Researcher: The target is a DUF86 domain-containing protein from Cyanophyceae. The site is a mostly helical surface with an adjoining loop, and the binder is a nanobody.

Target sequence: MEIEIQKYLYDVQQACELISEFIAGQSFESYRTNPLLSSAVERQFITIGEALNQAIKRSPDLSQQIADARKIVDFRNLLTHSYGAISDAVVWDIIQTSLPRLTADVDQLMGSNL

Starting nanobody: QVQLQESGGGLVQPGGSLRLSCAASGGALFDGIVSWVRQAPGEGREWVSSIFRDDGSTFYADSVKGRFTIARDNVKNTLYLLMDSLKSDDTAVYYCAKFEDDDNGDVEVHWGQGTQVTVSS

Folding the sequences together gives this model.
């Protein structure tokens, strides 16, 4: 794996860990009523989508090895150009349905669970 | 470069329905995210709905969820918005937009000309 791709996947891995830490012990209700928390999570998803996009441009096969990669890139594009707030329910759904698989796929590609 | 043209707007009573279309030419529509964005008189633009390129996942603003449905037809290169249970707050110009990444992480947006939806009794 090329060194630049490893750096992008490391950035994804670190951002996934931060989101997990931020939401630890949180419910949807506590998430949606805390704009500091929701902003921090959205910032990390933007980082993830940017890093995934760069990694896939350099190695297109990654889009098949990371099951939700294109969905996360699309989600980042929506976050950066939404006219009005993206629903907290949409972000929370992505956390619950896509984040665990993304974390597992990136950990497998990097060859270790940290 | 893709060119987008919306149609299907009009005057409708509260509780009514409309179907908007966004026809694309000069390029594929669904090799990027495609969205509906609306702008009410004197207000900023408001995101309404998006459909994602690979898996076709759909997302909706809270204000329209359960009432609006976004759909695509890859053969006709056309995006749709099916609007049910329309309210006066839905009065706006509705724009079709295609979102594309560039290499620098910026997103380029291609806009249609808009179609007017007016909900009044």
């Amino acid at each position: 794996m090329e060194i630049e791709i490893q750096k992008y996947l490391y950035d994804v891995q670190q951002a996934c860990e931060l989101i997990s830490e931020f939401i630890a012990g949180q419910s949807f209700e506590s998430y949606r009523t805390n704009p500091l928390l929701s902003s921090a999570v959205e910032r990390q998803f933007i980082t993830i989508g940017e890093a995934l996009n760069q990694a896939i441009k350099r190695s297109p096969d990654l889009s098949q090895q990371i099951a939700d990669a294109r969905k996360i890139v699309d989600f980042r594009n929506l976050l950066t150009h939404s006219y009005g707030a993206i629903s907290d329910a949409v972000v929370w759904d992505i956390i619950q349905t896509s984040l665990p698989r993304l974390t597992a796929d990136v950990d497998q590609l990097m060859g270790s669970n940290l | 470069q893709v060119q987008l043209q919306e149609s299907g707007g009009g005057l409708v009573q509260p509780g009514g329905s409309l179907r908007l279309s966004c026809a694309a030419s000069g390029g594929a529509l669904f090799d990027g995210i495609v969205s509906w964005v609306r702008q009410a008189p004197g207000e900023g633009r408001e995101w309404v709905s998006s459909i994602f390129r690979d898996d076709g996942s759909t997302f909706y603003a809270d204000s329209v969820k359960g009432r609006f449905t976004i759909a695509r037809d890859n053969v006709k290169n056309t995006l749709y918005l099916l609007m049910d249970s329309l309210k006066s707050d839905d009065t706006a110009v509705y724009y079709c937009a295609k979102f594309e990444d560039d290499d620098n992480g910026d997103v380029e947006v291609h806009w249609g000309q808009g179609t007017q939806v007016t909900v009044s009794s």

Modeller: All structures and binding effects here are computed by a prediction model, not measured in a laboratory. Numbering runs sequentially along each chain, not by an antibody scheme. The target site includes charged Arg70, Lys71, Asp74 and Arg76, polar Asn77, nonpolar Phe75, Leu78 and Val90, and the loop residues His81 and Tyr83.

Researcher: The first design is p.Ser57Arg + p.Asp101Arg. Binder Ser57 in CDR2 grazes target Lys71, while Asp101 in CDR3 forms a salt bridge with target Arg76 and a hydrogen bond with Asn77. What is the expected outcome?

Modeller: Probably much weaker binding, so the starting nanobody remains our baseline, the best design so far. Neither arginine can be placed reliably. Added positive charge may be repelled by target Lys71 and Arg76, though neither mutation can be blamed alone.

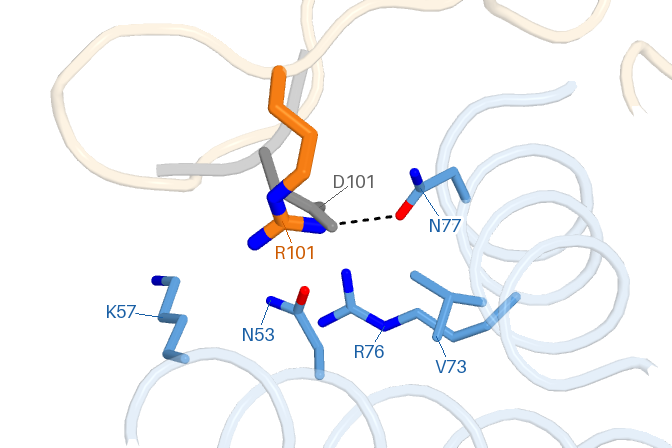
Binder p.Asp101Arg, old side chain gray and new orange, with target Asn53, Lys57, Val73, Arg76 and Asn77 in blue. These views use one predicted model apiece and draw its polar contacts as dashes; the text goes by what most predictions agree on, which may be fewer bonds.

Researcher: Binder Gly32 in CDR1 and Glu100 in CDR3 make no consistent target contact. Would one anticipate weaker binding from p.Gly32Ser + p.Glu100Asp?

Modeller: No, comparable binding is anticipated, and the baseline stays. Neither replacement engages the target steadily, which may explain the indifference, although binder Val37 loses contact with target Tyr83.

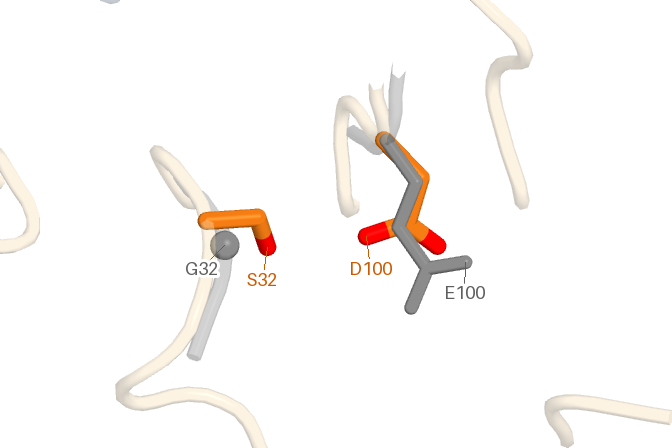
Binder p.Gly32Ser + p.Glu100Asp, with no target residue near enough to draw.

Researcher: Binder Asp54 in CDR2 forms a salt bridge with target Arg70, and Phe99 in CDR3 rests against target His81. Does p.Asp54Leu + p.Phe99Tyr improve on the baseline?

Modeller: No, predicted binding is on a par, so neither is kept. Leu54 lies against target Arg70 without the charge pairing, while Tyr99 reaches target Asn77 as well as His81. A loss and a gain may cancel, or both may matter little.

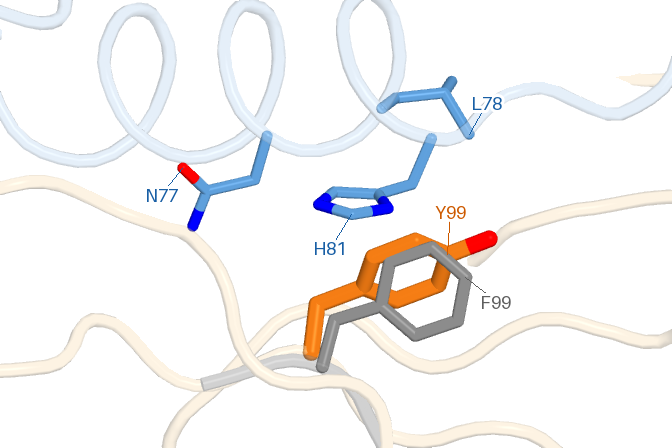
Binder p.Phe99Tyr with target Asn77, Leu78 and His81.

Researcher: In CDR3, Asp101 bonds to target Arg76 and Asn77, and the backbone of binder Gly105 hydrogen-bonds to that same arginine. What is expected of p.Asp101Ser + p.Gly105Tyr?

Modeller: Probably diminished binding, so both are dropped. Ser101 only brushes target Asn77, and Tyr105 hardly reaches target Gln54. Binder Arg53 also loses its backbone hydrogen bond to target Asp74. Giving up these polar links plausibly costs more than the new ring returns.

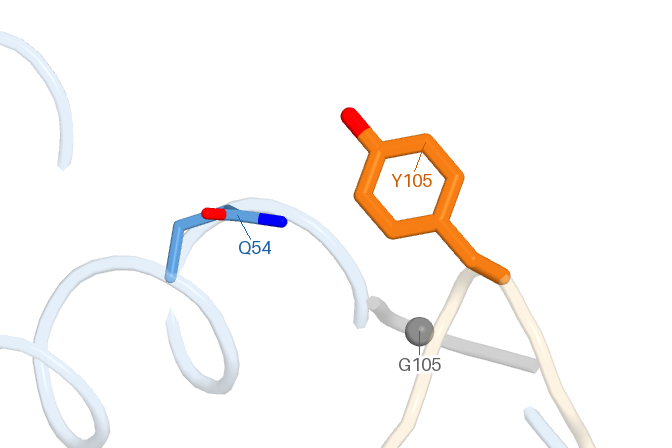
Binder p.Gly105Tyr near target Gln54, with the old binder laid onto the new pose.

Researcher: Would p.Phe99Thr, which removes the CDR3 ring lying against target His81, be expected to bind less well?

Modeller: No, similar binding is expected, and the baseline holds. Thr99 touches target Asn77 and hydrogen-bonds to target Tyr83, so a small polar side chain apparently compensates for the lost ring contact.

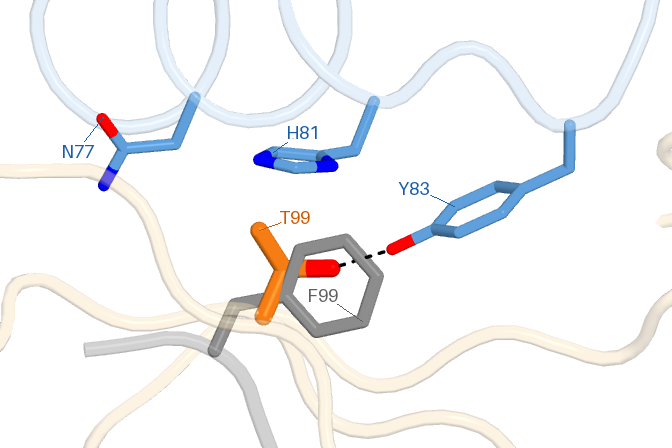
Binder p.Phe99Thr with target Asn77, His81 and Tyr83.

Researcher: Binder Asp55 in CDR2 makes only marginal contact with target Lys71. Compared with the baseline, does p.Asp55Tyr improve binding?

Modeller: No, predicted binding declines, so Asp55 stays. The tyrosine's placement is uncertain, leaving no contacts to explain this. Perhaps the acid usefully attracts the lysine, or the ring is too bulky.

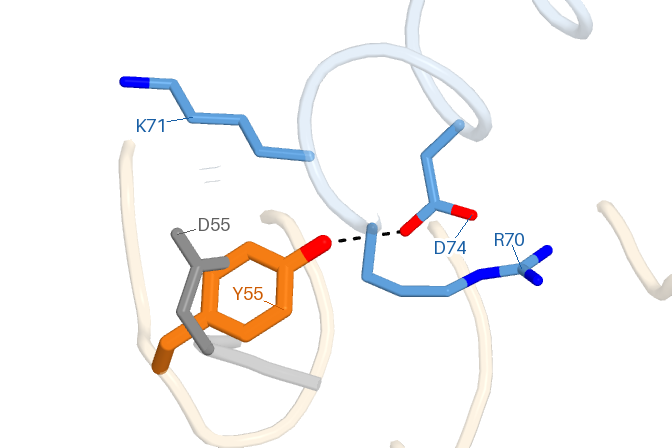
Binder p.Asp55Tyr with target Arg70, Lys71 and Asp74.

Researcher: Binder Arg53 in CDR2 holds target Asp74 through a salt bridge and a backbone hydrogen bond, but sits near the like-charged target Arg70. Binder Phe99 meets target His81. What should we expect from p.Arg53Ser + p.Phe99Tyr?

Modeller: Probably improved binding, and this becomes the baseline. Ser53 hydrogen-bonds to target Asp74, and Tyr99 contacts target Asn77, Leu78 and His81. Binder Asp101 gains a salt bridge to target Arg70, while target Leu78 gains contact with binder Ile33 and loses it with binder Phe52. Relief of charge repulsion is a plausible reason, since Tyr99 brought no net gain alongside Leu54, but neither mutation is isolated.

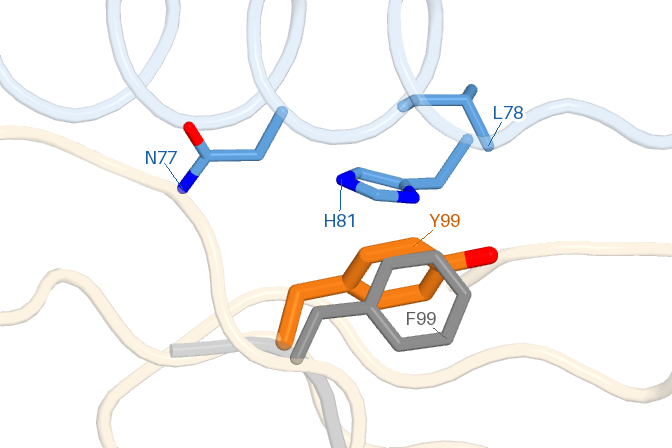
Binder p.Phe99Tyr beside target Asn77, Leu78 and His81.

Researcher: Binder Phe59 in CDR2 leans on target Val90, and Asp106 in CDR3 skims target Arg76. Would one anticipate weaker binding with p.Phe59Asn + p.Asp106Trp?

Modeller: No, comparable binding is anticipated, and neither is adopted. Asn59 still meets target Val90, while Trp106 finds no lasting partner. The ring at binder position 59 seems dispensable.

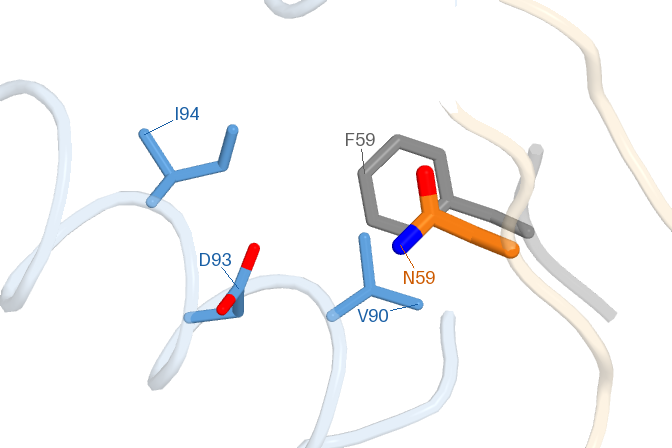
Binder p.Phe59Asn with target Val90, Asp93 and Ile94.

Researcher: In this baseline, Asp54 of CDR2 rests against target Arg70. Does p.Asp54Gly improve binding?

Modeller: Yes, predicted binding improves, and the mutation joins the baseline. Gly54 scarcely contacts target Arg70, but neighbouring binder Ser53 gains a hydrogen bond to it and a backbone hydrogen bond to target Asp74. Glycine's small size and flexibility may let the loop settle in a way that aspartate and leucine do not.

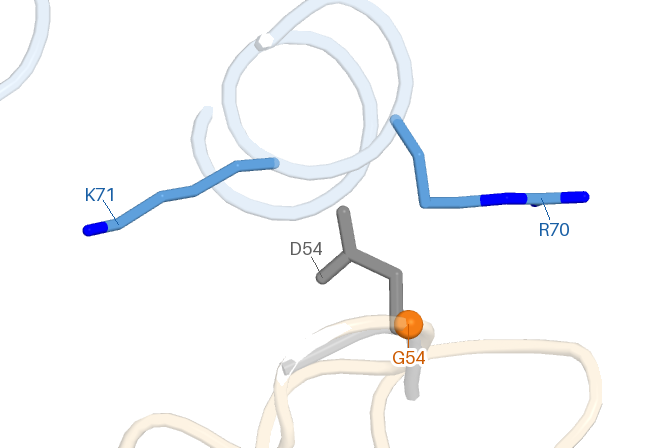
Binder p.Asp54Gly with target Arg70 and Lys71.

Researcher: In CDR2, Ser50 lightly touches target Leu78, and binder Ser53 now bonds to target Arg70 and Asp74. What is the expected outcome of p.Ser50Ile + p.Ser53Glu?

Modeller: Probably greatly diminished binding, so both serines stay. Ile50 does sit against target Leu78, but Glu53 forfeits the hydrogen bonds and puts negative charge beside target Asp74. Binder Ile33 and Val37 lose target Leu78 and Tyr83, respectively. Repulsion, crowding or both could be responsible.

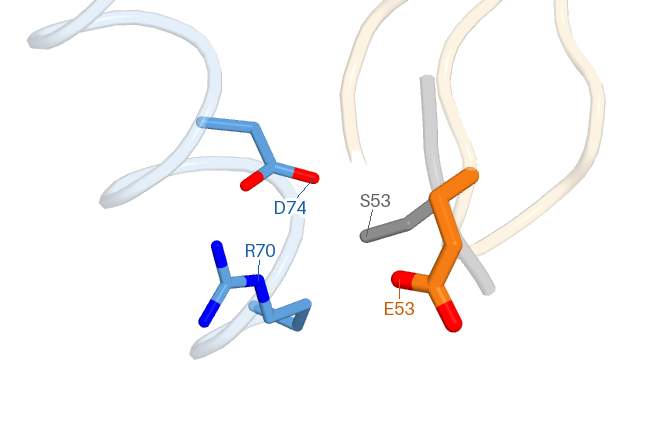
Binder p.Ser53Glu with target Arg70 and Asp74.

Researcher: Binder Ile33 in CDR1 lies across target Asp74 and Leu78. Would one anticipate p.Ile33Pro binding less well?

Modeller: No, about the same binding is anticipated, and the baseline stands. Pro33 keeps only target Asp74, and binder Ser53 loses its bond to target Arg70. The contacts do not explain why these losses are tolerated.

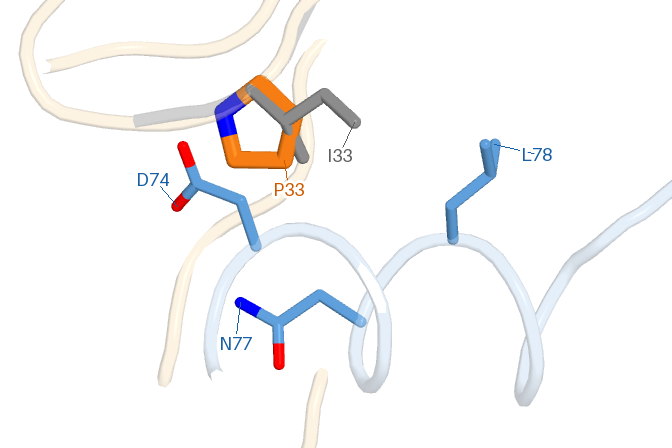
Binder p.Ile33Pro with target Asp74, Asn77 and Leu78.

Researcher: Binder Ser53 hydrogen-bonds to target Arg70 and Asp74, while Asn104 in CDR3 just reaches target Gln54. Does p.Ser53Arg + p.Asn104Asp improve on the baseline?

Modeller: No, predicted binding declines, and the pair is discarded. Arg53 regains its salt bridge with target Asp74, but presses against target Arg70 where serine made a hydrogen bond. Asp104 only skirts target Gln54 and Lys57. This again suggests that a large positive residue suits binder position 53 poorly, although Asp104 may contribute.

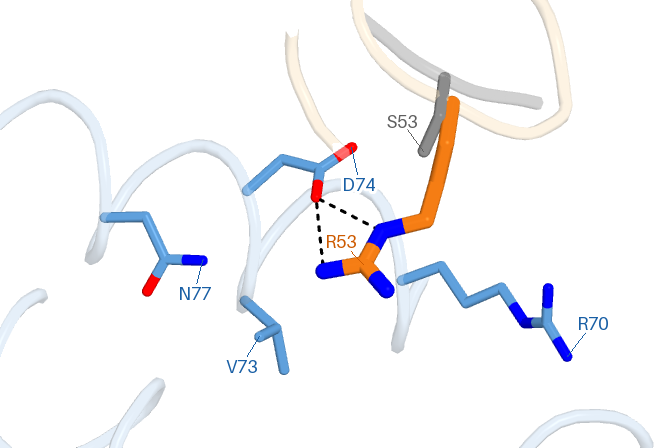
Binder p.Ser53Arg with target Arg70, Val73, Asp74 and Asn77.

Researcher: In CDR2, Ser50 grazes target Leu78, and binder Phe52 nestles among target Lys71, Asp74, Phe75 and Leu78. What is expected from p.Ser50Val + p.Phe52Arg?

Modeller: Probably far weaker binding, so the baseline is unchanged. No reliable bound arrangement emerges. Swapping a well-packed ring for a positive charge near target Lys71 is a plausible cause, but the branched valine could also interfere.

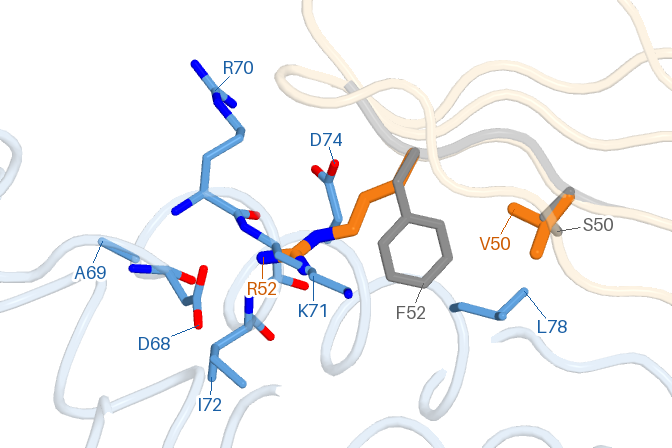
Binder p.Ser50Val + p.Phe52Arg laid onto the earlier design's pose, with target residues including Arg70, Lys71, Asp74 and Leu78.

Researcher: In CDR1, Gly32 has a glancing contact with target Asp74, and binder Ile33 covers target Asp74 and Leu78. Would one anticipate weaker binding from p.Gly32Ala + p.Ile33Leu?

Modeller: No, one would anticipate better binding, and both enter the baseline. Ala32 remains peripheral, while Leu33 spans target Asp74, Asn77 and Leu78. Binder Tyr99 loses target Leu78, and binder Val107 loses its backbone hydrogen bond to target His81. Leucine's different branching may fit the helix better, or alanine may steady the loop; their effects cannot be separated.

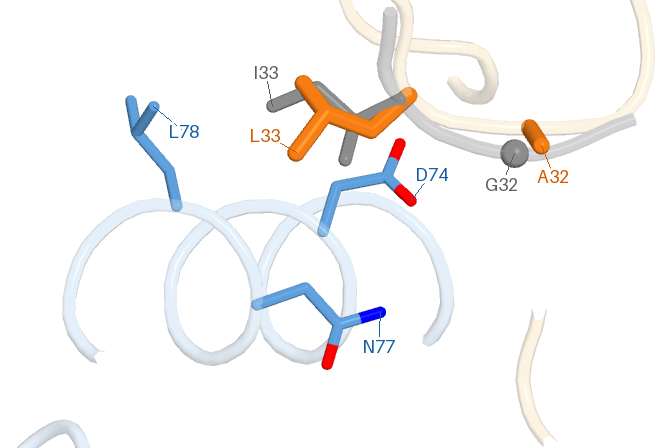
Binder p.Gly32Ala + p.Ile33Leu with target Asp74, Asn77 and Leu78.

Researcher: Binder Leu33 now has those contacts along the helix, and Asp101 in CDR3 pairs with target Arg70 and hydrogen-bonds to target Asn77. Does p.Leu33Val + p.Asp101Asn improve binding?

Modeller: No, modelled binding is on a par, so neither carries forward. Val33 touches only target Asp74, and Asn101 keeps the hydrogen bond without the salt bridge. Binder Tyr99 regains target Leu78, perhaps compensating for the shorter valine, while binder Asp55 loses its packing against target Lys71. A neutral hydrogen-bonding residue at 101 appears sufficient here.

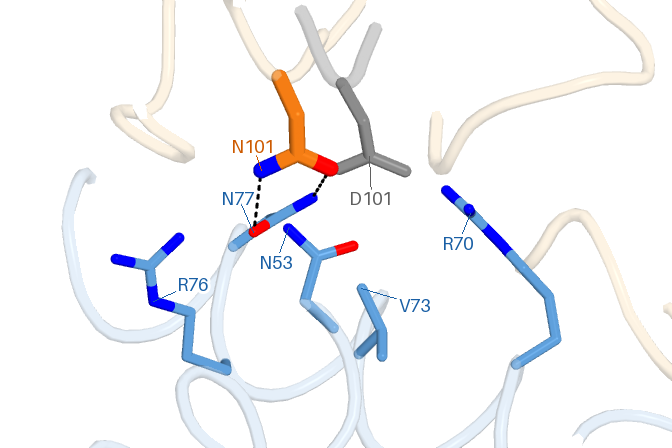
Binder p.Asp101Asn with target Asn53, Arg70, Val73, Arg76 and Asn77.

Researcher: Binder Phe59 in CDR2 still rests on target Val90. What is the expected outcome of p.Phe59His?

Modeller: Probably unchanged binding, so Phe59 stays. His59 preserves that contact, and binder Gly54 gains a backbone hydrogen bond to target Asp74. As with asparagine, a more polar side chain seems adequate.

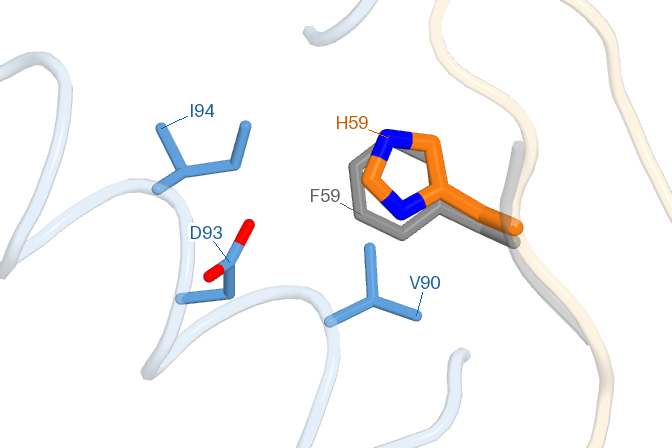
Binder p.Phe59His with target Val90, Asp93 and Ile94.

Researcher: Binder Ser50 sits at the edge of target Leu78, with binder Phe52 against target Lys71, Asp74, Phe75 and Leu78. Would one anticipate weaker binding from p.Ser50Arg + p.Phe52Leu?

Modeller: Yes, much weaker binding is anticipated, and the baseline remains. Arg50 contacts target Leu78, but Leu52 retains only target Lys71. Framework Trp47 trades target Leu78 and Ile86 for Gly84, and binder Asp62 loses its bond to target Ser87, though binder Asp101 gains a salt bridge to target Arg76. Extra bulk at 50 and the missing ring at 52 may both disturb the central packing.

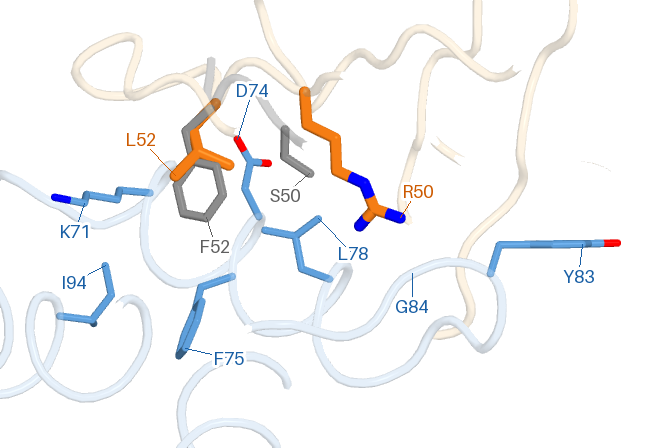
Binder p.Ser50Arg + p.Phe52Leu with target Lys71, Asp74, Phe75, Leu78, Tyr83, Gly84 and Ile94.

Researcher: Which design is best overall?

Modeller: It carries p.Gly32Ala + p.Ile33Leu + p.Arg53Ser + p.Asp54Gly + p.Phe99Tyr. It is predicted to bind far better than the start, with a confidently modelled interface.

Final sequence: QVQLQESGGGLVQPGGSLRLSCAASGGALFDALVSWVRQAPGEGREWVSSIFSGDGSTFYADSVKGRFTIARDNVKNTLYLLMDSLKSDDTAVYYCAKYEDDDNGDVEVHWGQGTQVTVSS

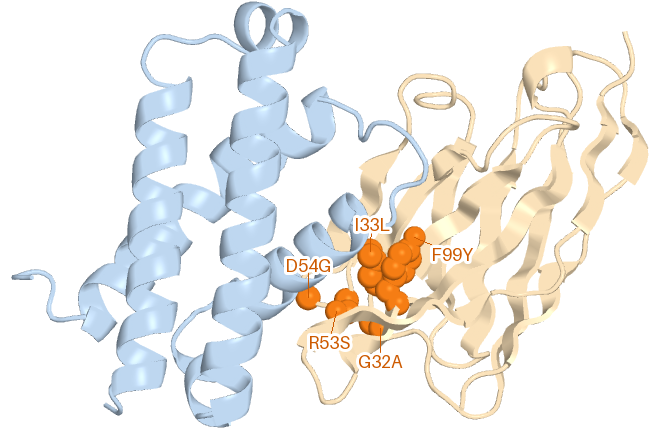
The final complex, target pale blue and binder pale orange, with side chains that differ from the start as orange spheres.

Researcher: What does this target want from a binder?

Modeller: The predictions favor nonpolar packing around target Leu78, supplied by binder Leu33, Trp47 and Phe52, although position 33 tolerates smaller residues. Binder Tyr99, Val107 and Val109 surround target His81, and framework Val37, Arg45 and Trp111 meet target Tyr83. Of those six, only 99 is varied, and it also accepts threonine or phenylalanine.

Beside the oppositely charged target Arg70 and Asp74, they favor a small, neutral hydrogen-bonding residue at binder position 53 and glycine at 54. Binder Asp55 suits target Lys71, binder position 101 suits an aspartate or asparagine bonding to target Asn77, and binder Gly105 offers its backbone to target Arg76. Binder position 59 is permissive.

On the binder, they disfavor tyrosine at 55, long charged residues at 53, arginine at 101, serine at 101 together with tyrosine at 105, enlarging Ser50 and replacing Phe52. All but the first of those warnings come from paired mutations, so individual blame remains uncertain.